# Side-chain changes in a minibinder against an archaeal HPt domain

The site on this archaeal HPt domain-containing protein poses a mixed chemical problem. Its helices expose a hydrophobic patch of phenylalanine, valine, leucine and methionine, bordered by glutamates on one helix and by lysines and a histidine on another. A binder has to cover the patch while accommodating both kinds of charge.

Target sequence: MSDEFIKVSTQEINEEIALIKKILESCNTDSDISKNSQDIEGHIHKIKGLAPMMGKPGIGEIAALNDTLLNHIMEGQNMEGILTILTESTVFMTNSMNGHEQNTNELKQKMETNYSKYLD

Starting binder sequence: SFLEKLLALIENEKNELKADYPEVFDEDDDYLYPRVAQLARSRVAAGESDASVFLRVLTVIDVIEAAVDNRWDEATGTSGGSRRARRRR

In silico complex, binder last:
Amino acid sequence: MSDEFIKVSTQEINEEIALIKKILESCNTDSDISKNSQDIEGHIHKIKGLAPMMGKPGIGEIAALNDTLLNHIMEGQNMEGILTILTESTVFMTNSMNGHEQNTNELKQKMETNYSKYLD
Amino acid sequence: SFLEKLLALIENEKNELKADYPEVFDEDDDYLYPRVAQLARSRVAAGESDASVFLRVLTVIDVIEAAVDNRWDEATGTSGGSRRARRRR
């Protein structure tokens, strides 16, 4: 794989994660996620597209679930616990990008359990 | 079909970039495009919407082009951050 592609893609993914974290730091409640959902979804979308190309399918799966939830939030749905879920997702992504193996199935199952009616 | 059109787009974008930057476009760049095509097929087979698959592909292609632009800028001594291949669109 091209060294420059890896470099640019890594920079983009890490920047998008950092931007999500910055937005989440300003959020105190789940309704704050609703207010910021379009901006967060834009960042998640880029991560979702790039992560599979980087050999990070776990990040891609978590990002795809986050994107689906955010699209429903942008349509007006309320999701209890979404601030916590997005915070956990960014921690997962950060650790995975730093080379720390993460349990993708645990976080994926938590989202599927909590938000099953939105994920099917 | 959407997938046939998307695969043709991926191939066309590869050929245009290779033609525009023959000195810096190499085997590693060429290899990325079959992987983008594989990603597109996989997401369509999984039932992902056409719009979502299209945006994934464009996101990856933009990064490929930025990487080639960076190598061109380094090779020619021009200002970084150029997206010359994209401006032709």

All structures were predicted, and effects on binding were computed from those models rather than measured.

The 89-residue binder began with helix 3 lying across target F5, V8, L50 and M53, and helix 2 against target M1, S2, F5 and M53. Each variant was built on and compared with the best design so far, called the template.

## D29I

Binder D29, in helix 2, only grazed target S2. Changing it to isoleucine reduced predicted binding. The complex could not be modelled reliably, and so faint an original contact does not explain the loss.

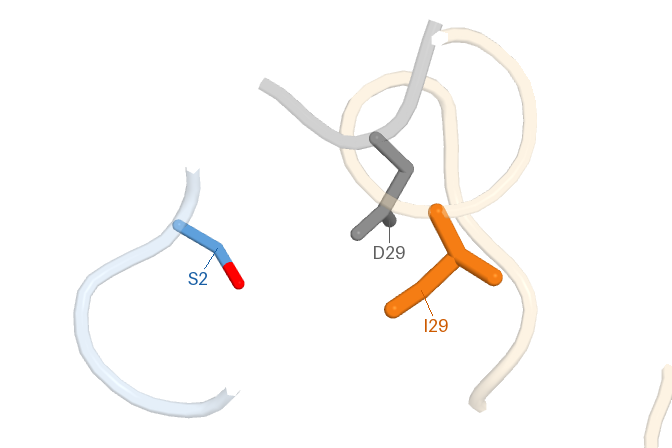
D29I near target S2, with the old side chain in gray, the new one in orange and the target's residues in blue. Throughout, dashed lines are the polar contacts of just the one model drawn; the discussion ignores those that don't recur across predictions.

## R71L

Leucine replaced binder R71, a helix 3 residue in marginal contact with target E4. The change was predicted to weaken binding and was not kept. No dependable structure emerged to show why leucine fared poorly in this template.

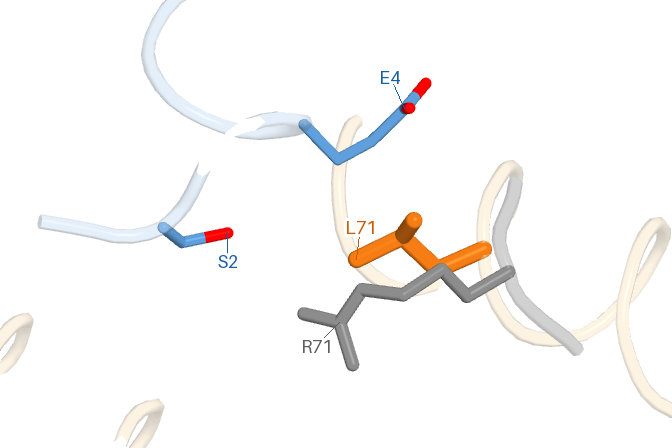
R71L laid onto the template's pose, beside target S2 and E4.

## T59K

Binder T59, in helix 3, rested against target K46 and L50. Lysine here was predicted to destabilize the complex. Its placement was uncertain, but a long side chain may not fit the space threonine occupied, and repulsion from target K46 could add to the cost.

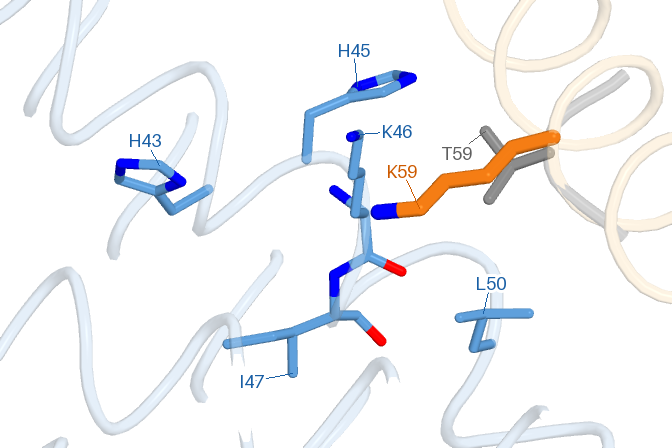
T59K laid onto the template's pose, among target H45, K46 and L50.

## A66K

Binder A66, in helix 3, scarcely reached target V8. With lysine in its place, predicted binding improved, and the variant became the template. K66 formed a salt bridge with target E12, although it also lay near the like charge of target K46. The longer side chain probably helped by engaging a surface that alanine left largely unused.

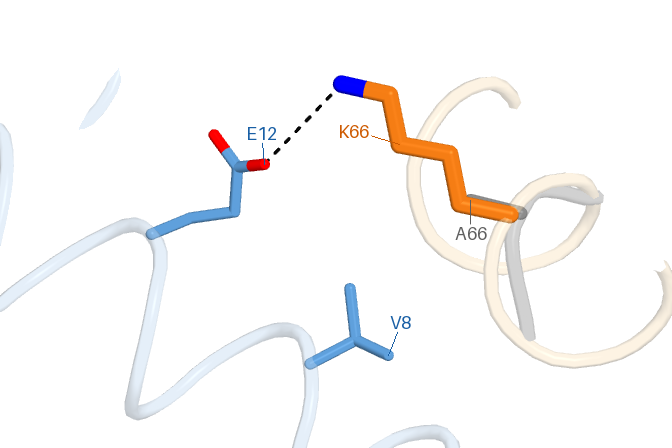
A66K with target V8 and E12.

## V60W

Tryptophan was substituted for binder V60, which sat in helix 3 against target F5 and M53. Predicted binding fell sharply. No credible arrangement of the complex was found, suggesting that the middle of the hydrophobic patch had no room for an indole ring.

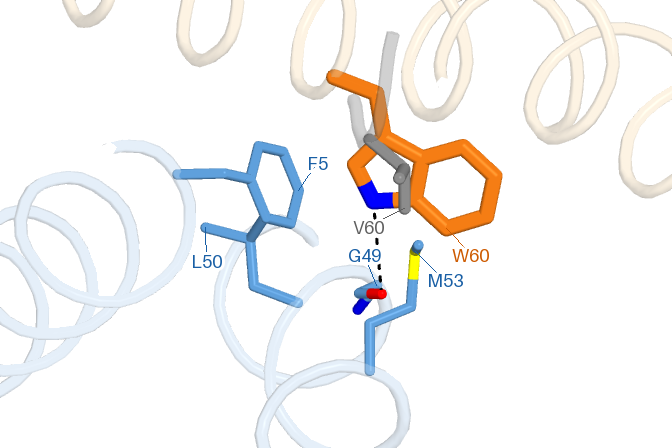
V60W with target F5, G49, L50 and M53.

## R71L alongside K66

In the template carrying K66, binder R71 donated a hydrogen bond to target S2. Changing it to leucine was now predicted to strengthen binding, and L71 was carried forward. It lay against target M1 and E4. Binder F25 and V68 also gained contact with target M1, and binder S52 made a backbone hydrogen bond to target H45, while binder D28 left target S2. A nonpolar cluster around the methionine plausibly explains the gain. The same change can evidently rank differently in different templates.

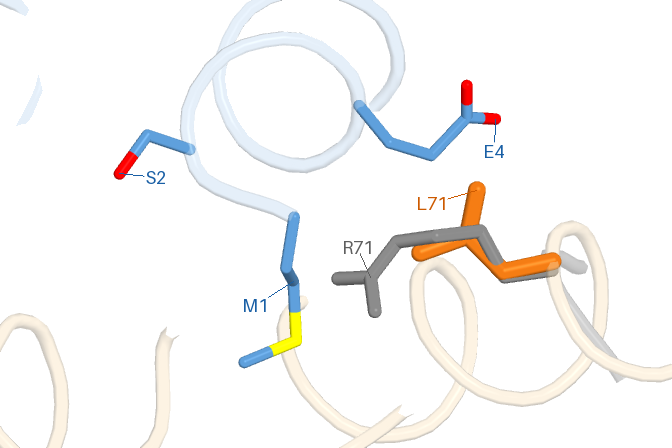
R71L with target M1, S2 and E4.

## T59Y

Binder T59, in contact with target K46 and L50, was changed to tyrosine. This was predicted to destabilize the complex severely, and no trustworthy model resulted. Since both a charged chain and a neutral ring did poorly here, size is the likelier shared problem.

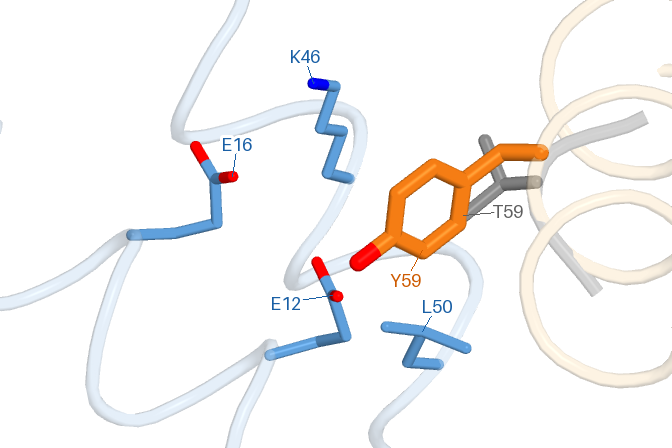
T59Y laid onto the template's pose, near target E12, E16, K46 and L50.

## E48Y

Binder E48, in the loop before helix 3, formed a salt bridge with target K48. A tyrosine in its place greatly reduced predicted binding. The new geometry remained unresolved, but tyrosine cannot supply the negative charge, so losing the ion pair is a reasonable explanation.

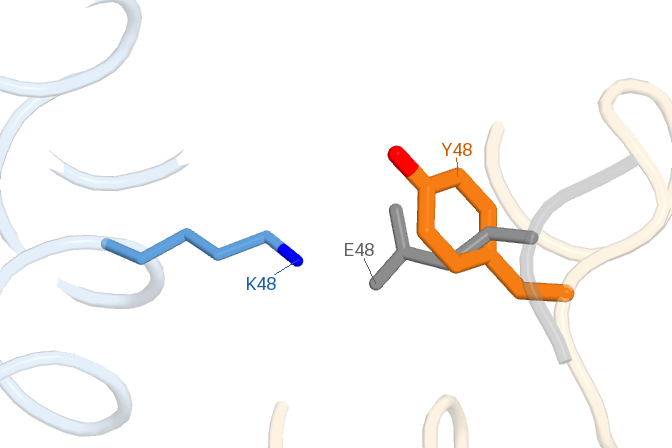
Binder change E48Y beside target K48.

## N70Y

Binder N70, in helix 3, leaned on target E4 and hydrogen-bonded to it. Exchanging it for tyrosine was predicted to weaken binding greatly. The binder could not be placed with confidence. A bulky ring probably could not reproduce the close polar fit of the small amide.

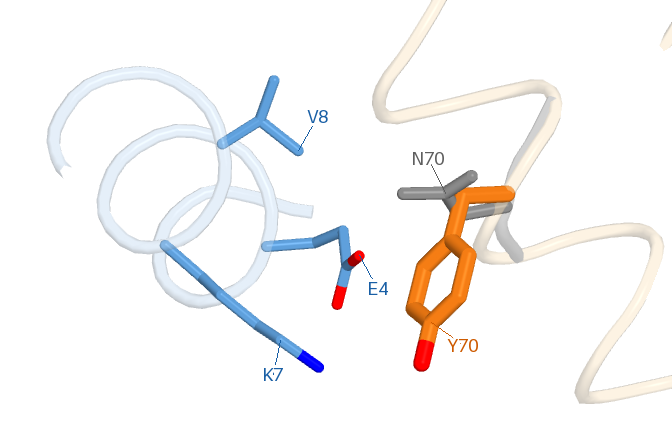
N70Y laid onto the template's pose, near target E4, K7 and V8.

## L32F

Phenylalanine replaced binder L32, which met target M1 and F5 from helix 2. Predicted binding was reduced. F32 kept those partners and also reached target S2, so the contacts alone do not explain the result. The flat ring may have fitted less well than branched leucine.

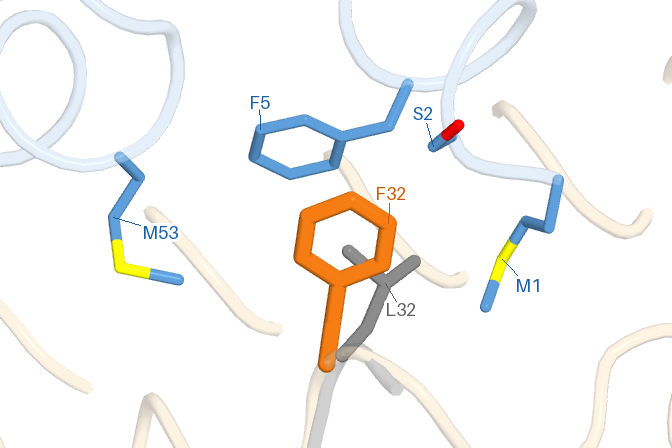
L32F with target M1, S2, F5 and M53.

## A67H

Binder A67, in helix 3, sat against target E4 and was changed to histidine. The predicted complex was strongly destabilized, with no well-defined binding geometry. Where a methyl group already reaches the target, an imidazole ring may force the helices apart.

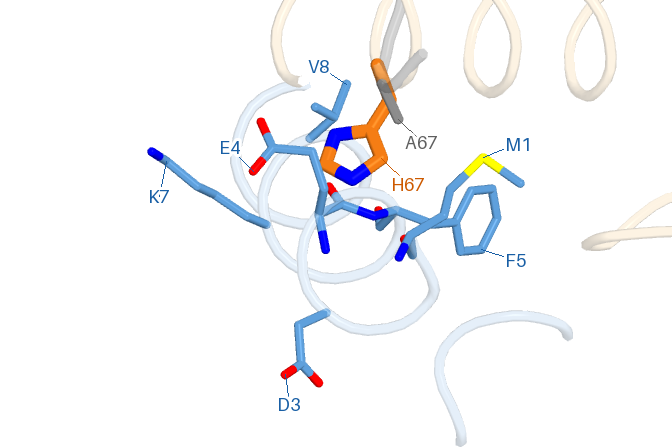
A67H laid onto the template's pose, with target residues including E4, F5 and V8.

## R56Q

Binder R56, in helix 3, touched target K48 and G49 and hydrogen-bonded to the K48 backbone, bringing its positive charge close to the lysine's. Glutamine here improved predicted binding greatly and entered the template. Q56 nestled against target H45, K48 and G49, while binder R43 took up contact with target K48 and bonded to its backbone. Binder S52 lost its bond to target K48 and traded its backbone bond with target H45 for a side-chain one. Relief of charge repulsion was the likely benefit, perhaps helped by these rearrangements.

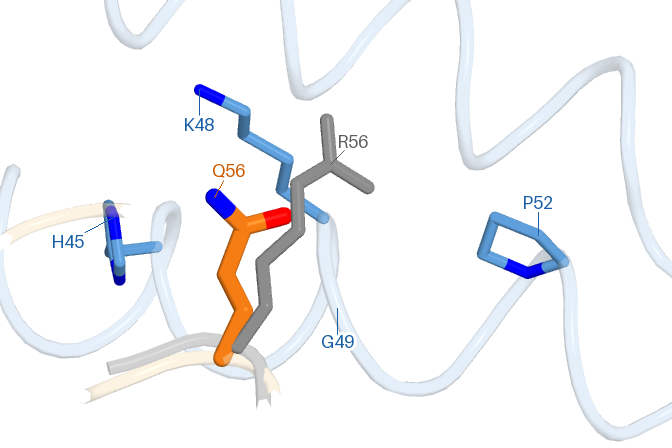
R56Q with target H45, K48, G49 and P52.

## R43D

Binder R43, in helix 2, now lay along target K48 and hydrogen-bonded to its backbone. Replacing it with aspartate was predicted to weaken binding. D43 made no lasting contact, binder R35 lost its bond to the backbone of target M53, and binder S52 reverted to a backbone bond with target H45. Although opposite in charge to the lysine, aspartate was probably too short, and its side chain cannot donate a hydrogen bond to a backbone carbonyl.

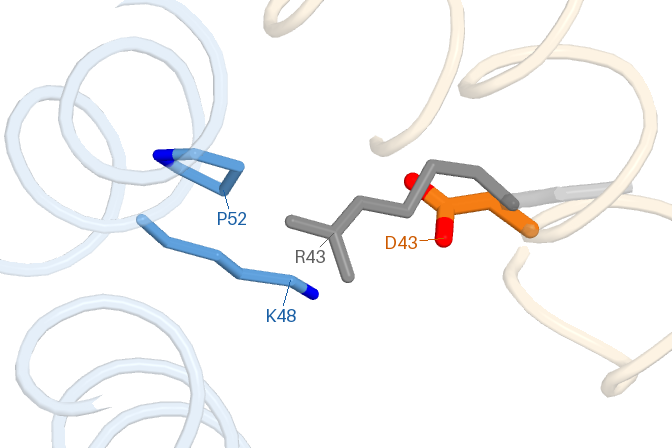
R43D with target K48 and P52.

## V36A

Binder V36, in helix 2, brushed target M53 and was shortened to alanine. Predicted binding dropped steeply. A36 had no persistent partner, binder D29 lost contact with target M1, and binder R35 lost its bond to the target M53 backbone. The valine may have mattered mainly by holding helix 2 in position.

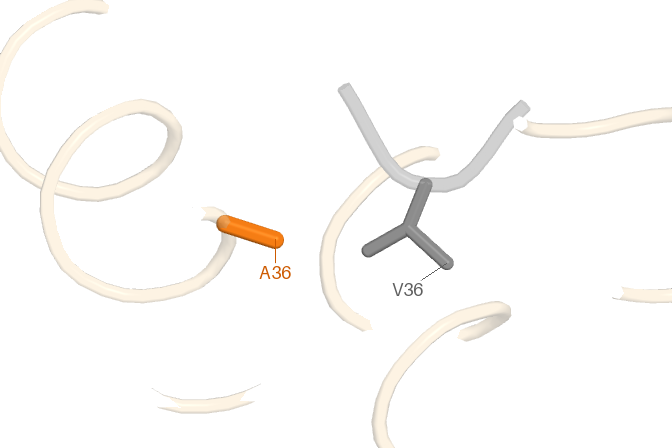
V36A with the old binder laid onto the new pose, and no target residue close enough to be drawn.

## Y31E

Binder Y31, in helix 2, had no consistent contact with the target. Changing it to glutamate was predicted to stabilize the complex, and this variant became the template. E31 did not engage the target either, but binder D28 regained target S2 while binder F25 lost target M1. The benefit was presumably indirect, and these shifts do not clearly explain it.

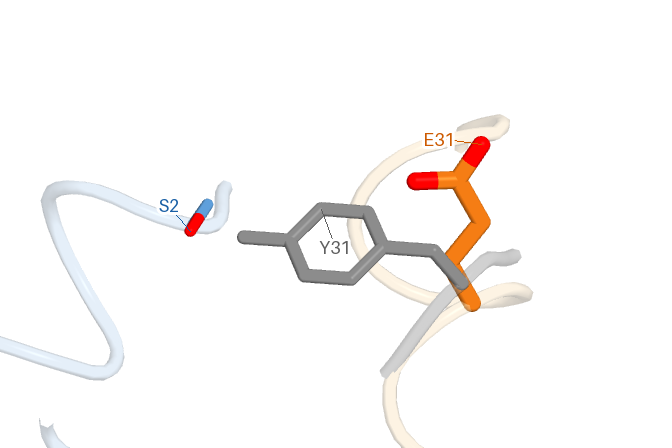
Y31E with target S2.

## Q56T

Threonine replaced binder Q56, which lay against target H45, K48 and G49. Predicted binding was about the same, so glutamine stayed. T56 only skimmed target H45 and G49, binder L39 reached target M53, and binder R43 came near the like charge of target K48. That either neutral residue served suggests that removing arginine mattered more than glutamine's particular contacts.

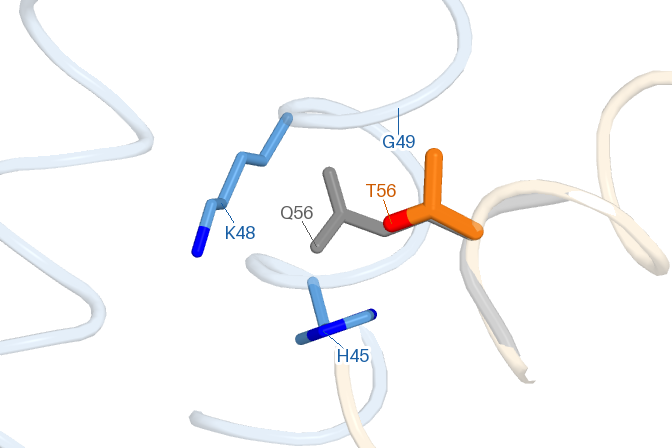
Q56T with target H45, K48 and G49.

## L32P

Binder L32, which touched target F5 in this template, was changed to proline. The variant was predicted to bind more weakly. P32 contacted target M1 and F5, and binder L39 gained target M53, but binder D28 lost target S2. Proline lacks a backbone amide hydrogen and may have distorted helix 2, besides sharing phenylalanine's inability to match leucine's shape.

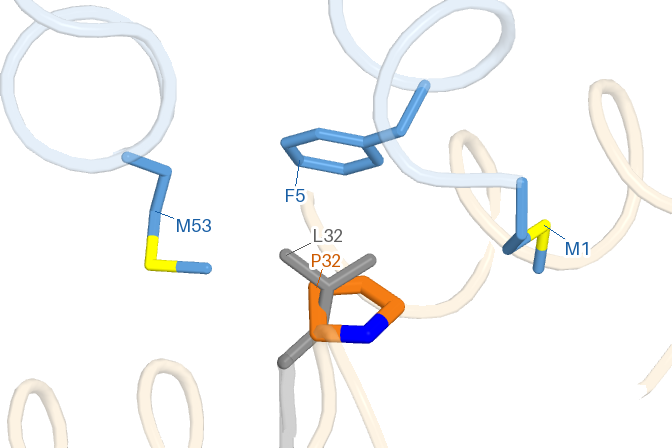
L32P with target M1, F5 and M53.

## K66L

Binder K66 now rested on target V8 as well as pairing with target E12. Substituting leucine left predicted binding essentially unchanged, and the template kept lysine. L66 retained the contact with target V8 without a salt bridge. The charge therefore seemed dispensable, perhaps because nonpolar contact compensated for it.

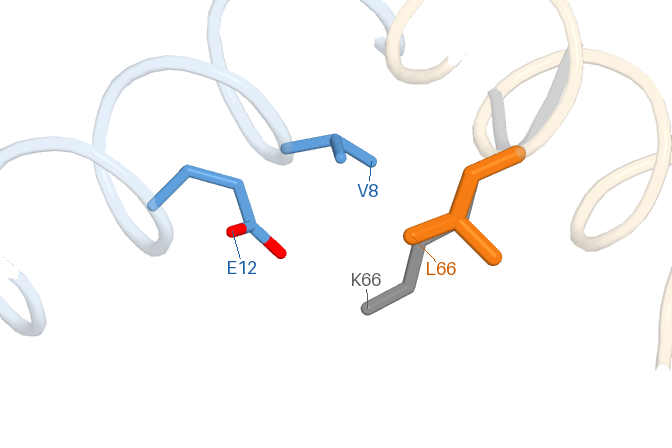
K66L with target V8 and E12.

## D28S

Binder D28, in helix 2, lay against target S2. Serine here made little difference to predicted binding and was not adopted. S28 made only glancing contact with target M1 and S2, which suggests that this edge position contributed little.

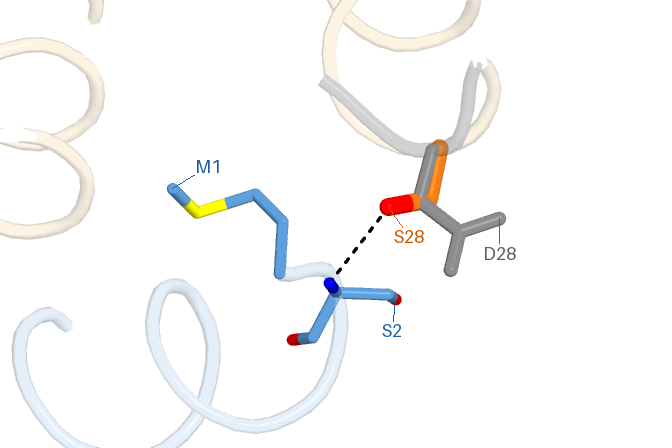
D28S with target M1 and S2.

## The resulting design

The best design combined Y31E, R56Q, A66K and R71L. Its predicted binding was greatly improved over the start, and its interface was modelled with confidence.

Final binder sequence: SFLEKLLALIENEKNELKADYPEVFDEDDDELYPRVAQLARSRVAAGESDASVFLQVLTVIDVIEKAVDNLWDEATGTSGGSRRARRRR

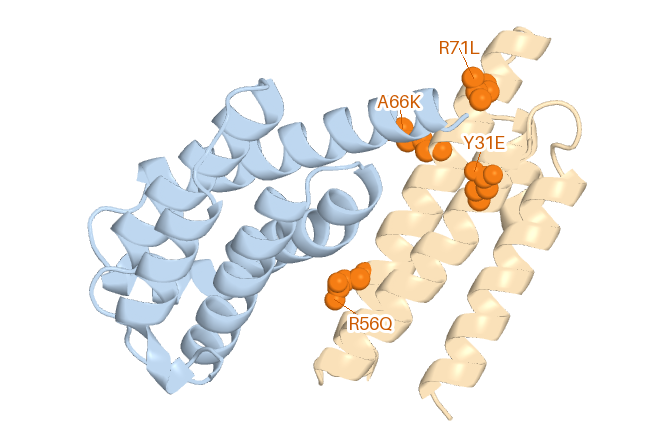
The whole final complex, with the target in pale blue, the binder in pale orange and the side chains that differ from the start as orange spheres.

## What this target wants from a binder

The predictions favor compact side chains where helix 3 crosses the hydrophobic patch. Binder T59, V60, V63 and I64 together covered target F5, V8, L50 and M53, with A67 close against target E4. From helix 2, leucine at 32 and valine at 36 were preferred to the alternatives tried. Leucine at 71, beside target M1, was favored once K66 was present.

Around target K48, the models favor an acidic residue at binder position 48, a neutral one such as glutamine or threonine at 56, and a long hydrogen-bond donor at 43. On the acidic side, they favor asparagine at binder position 70 for target E4, and a side chain at 66 long enough to reach target V8 or E12, with lysine and leucine about equal.

The predictions argue against large side chains at binder positions 59, 60, 67 and 70, arginine at 56, isoleucine at 29, phenylalanine or proline at 32, and trimming V36 to alanine.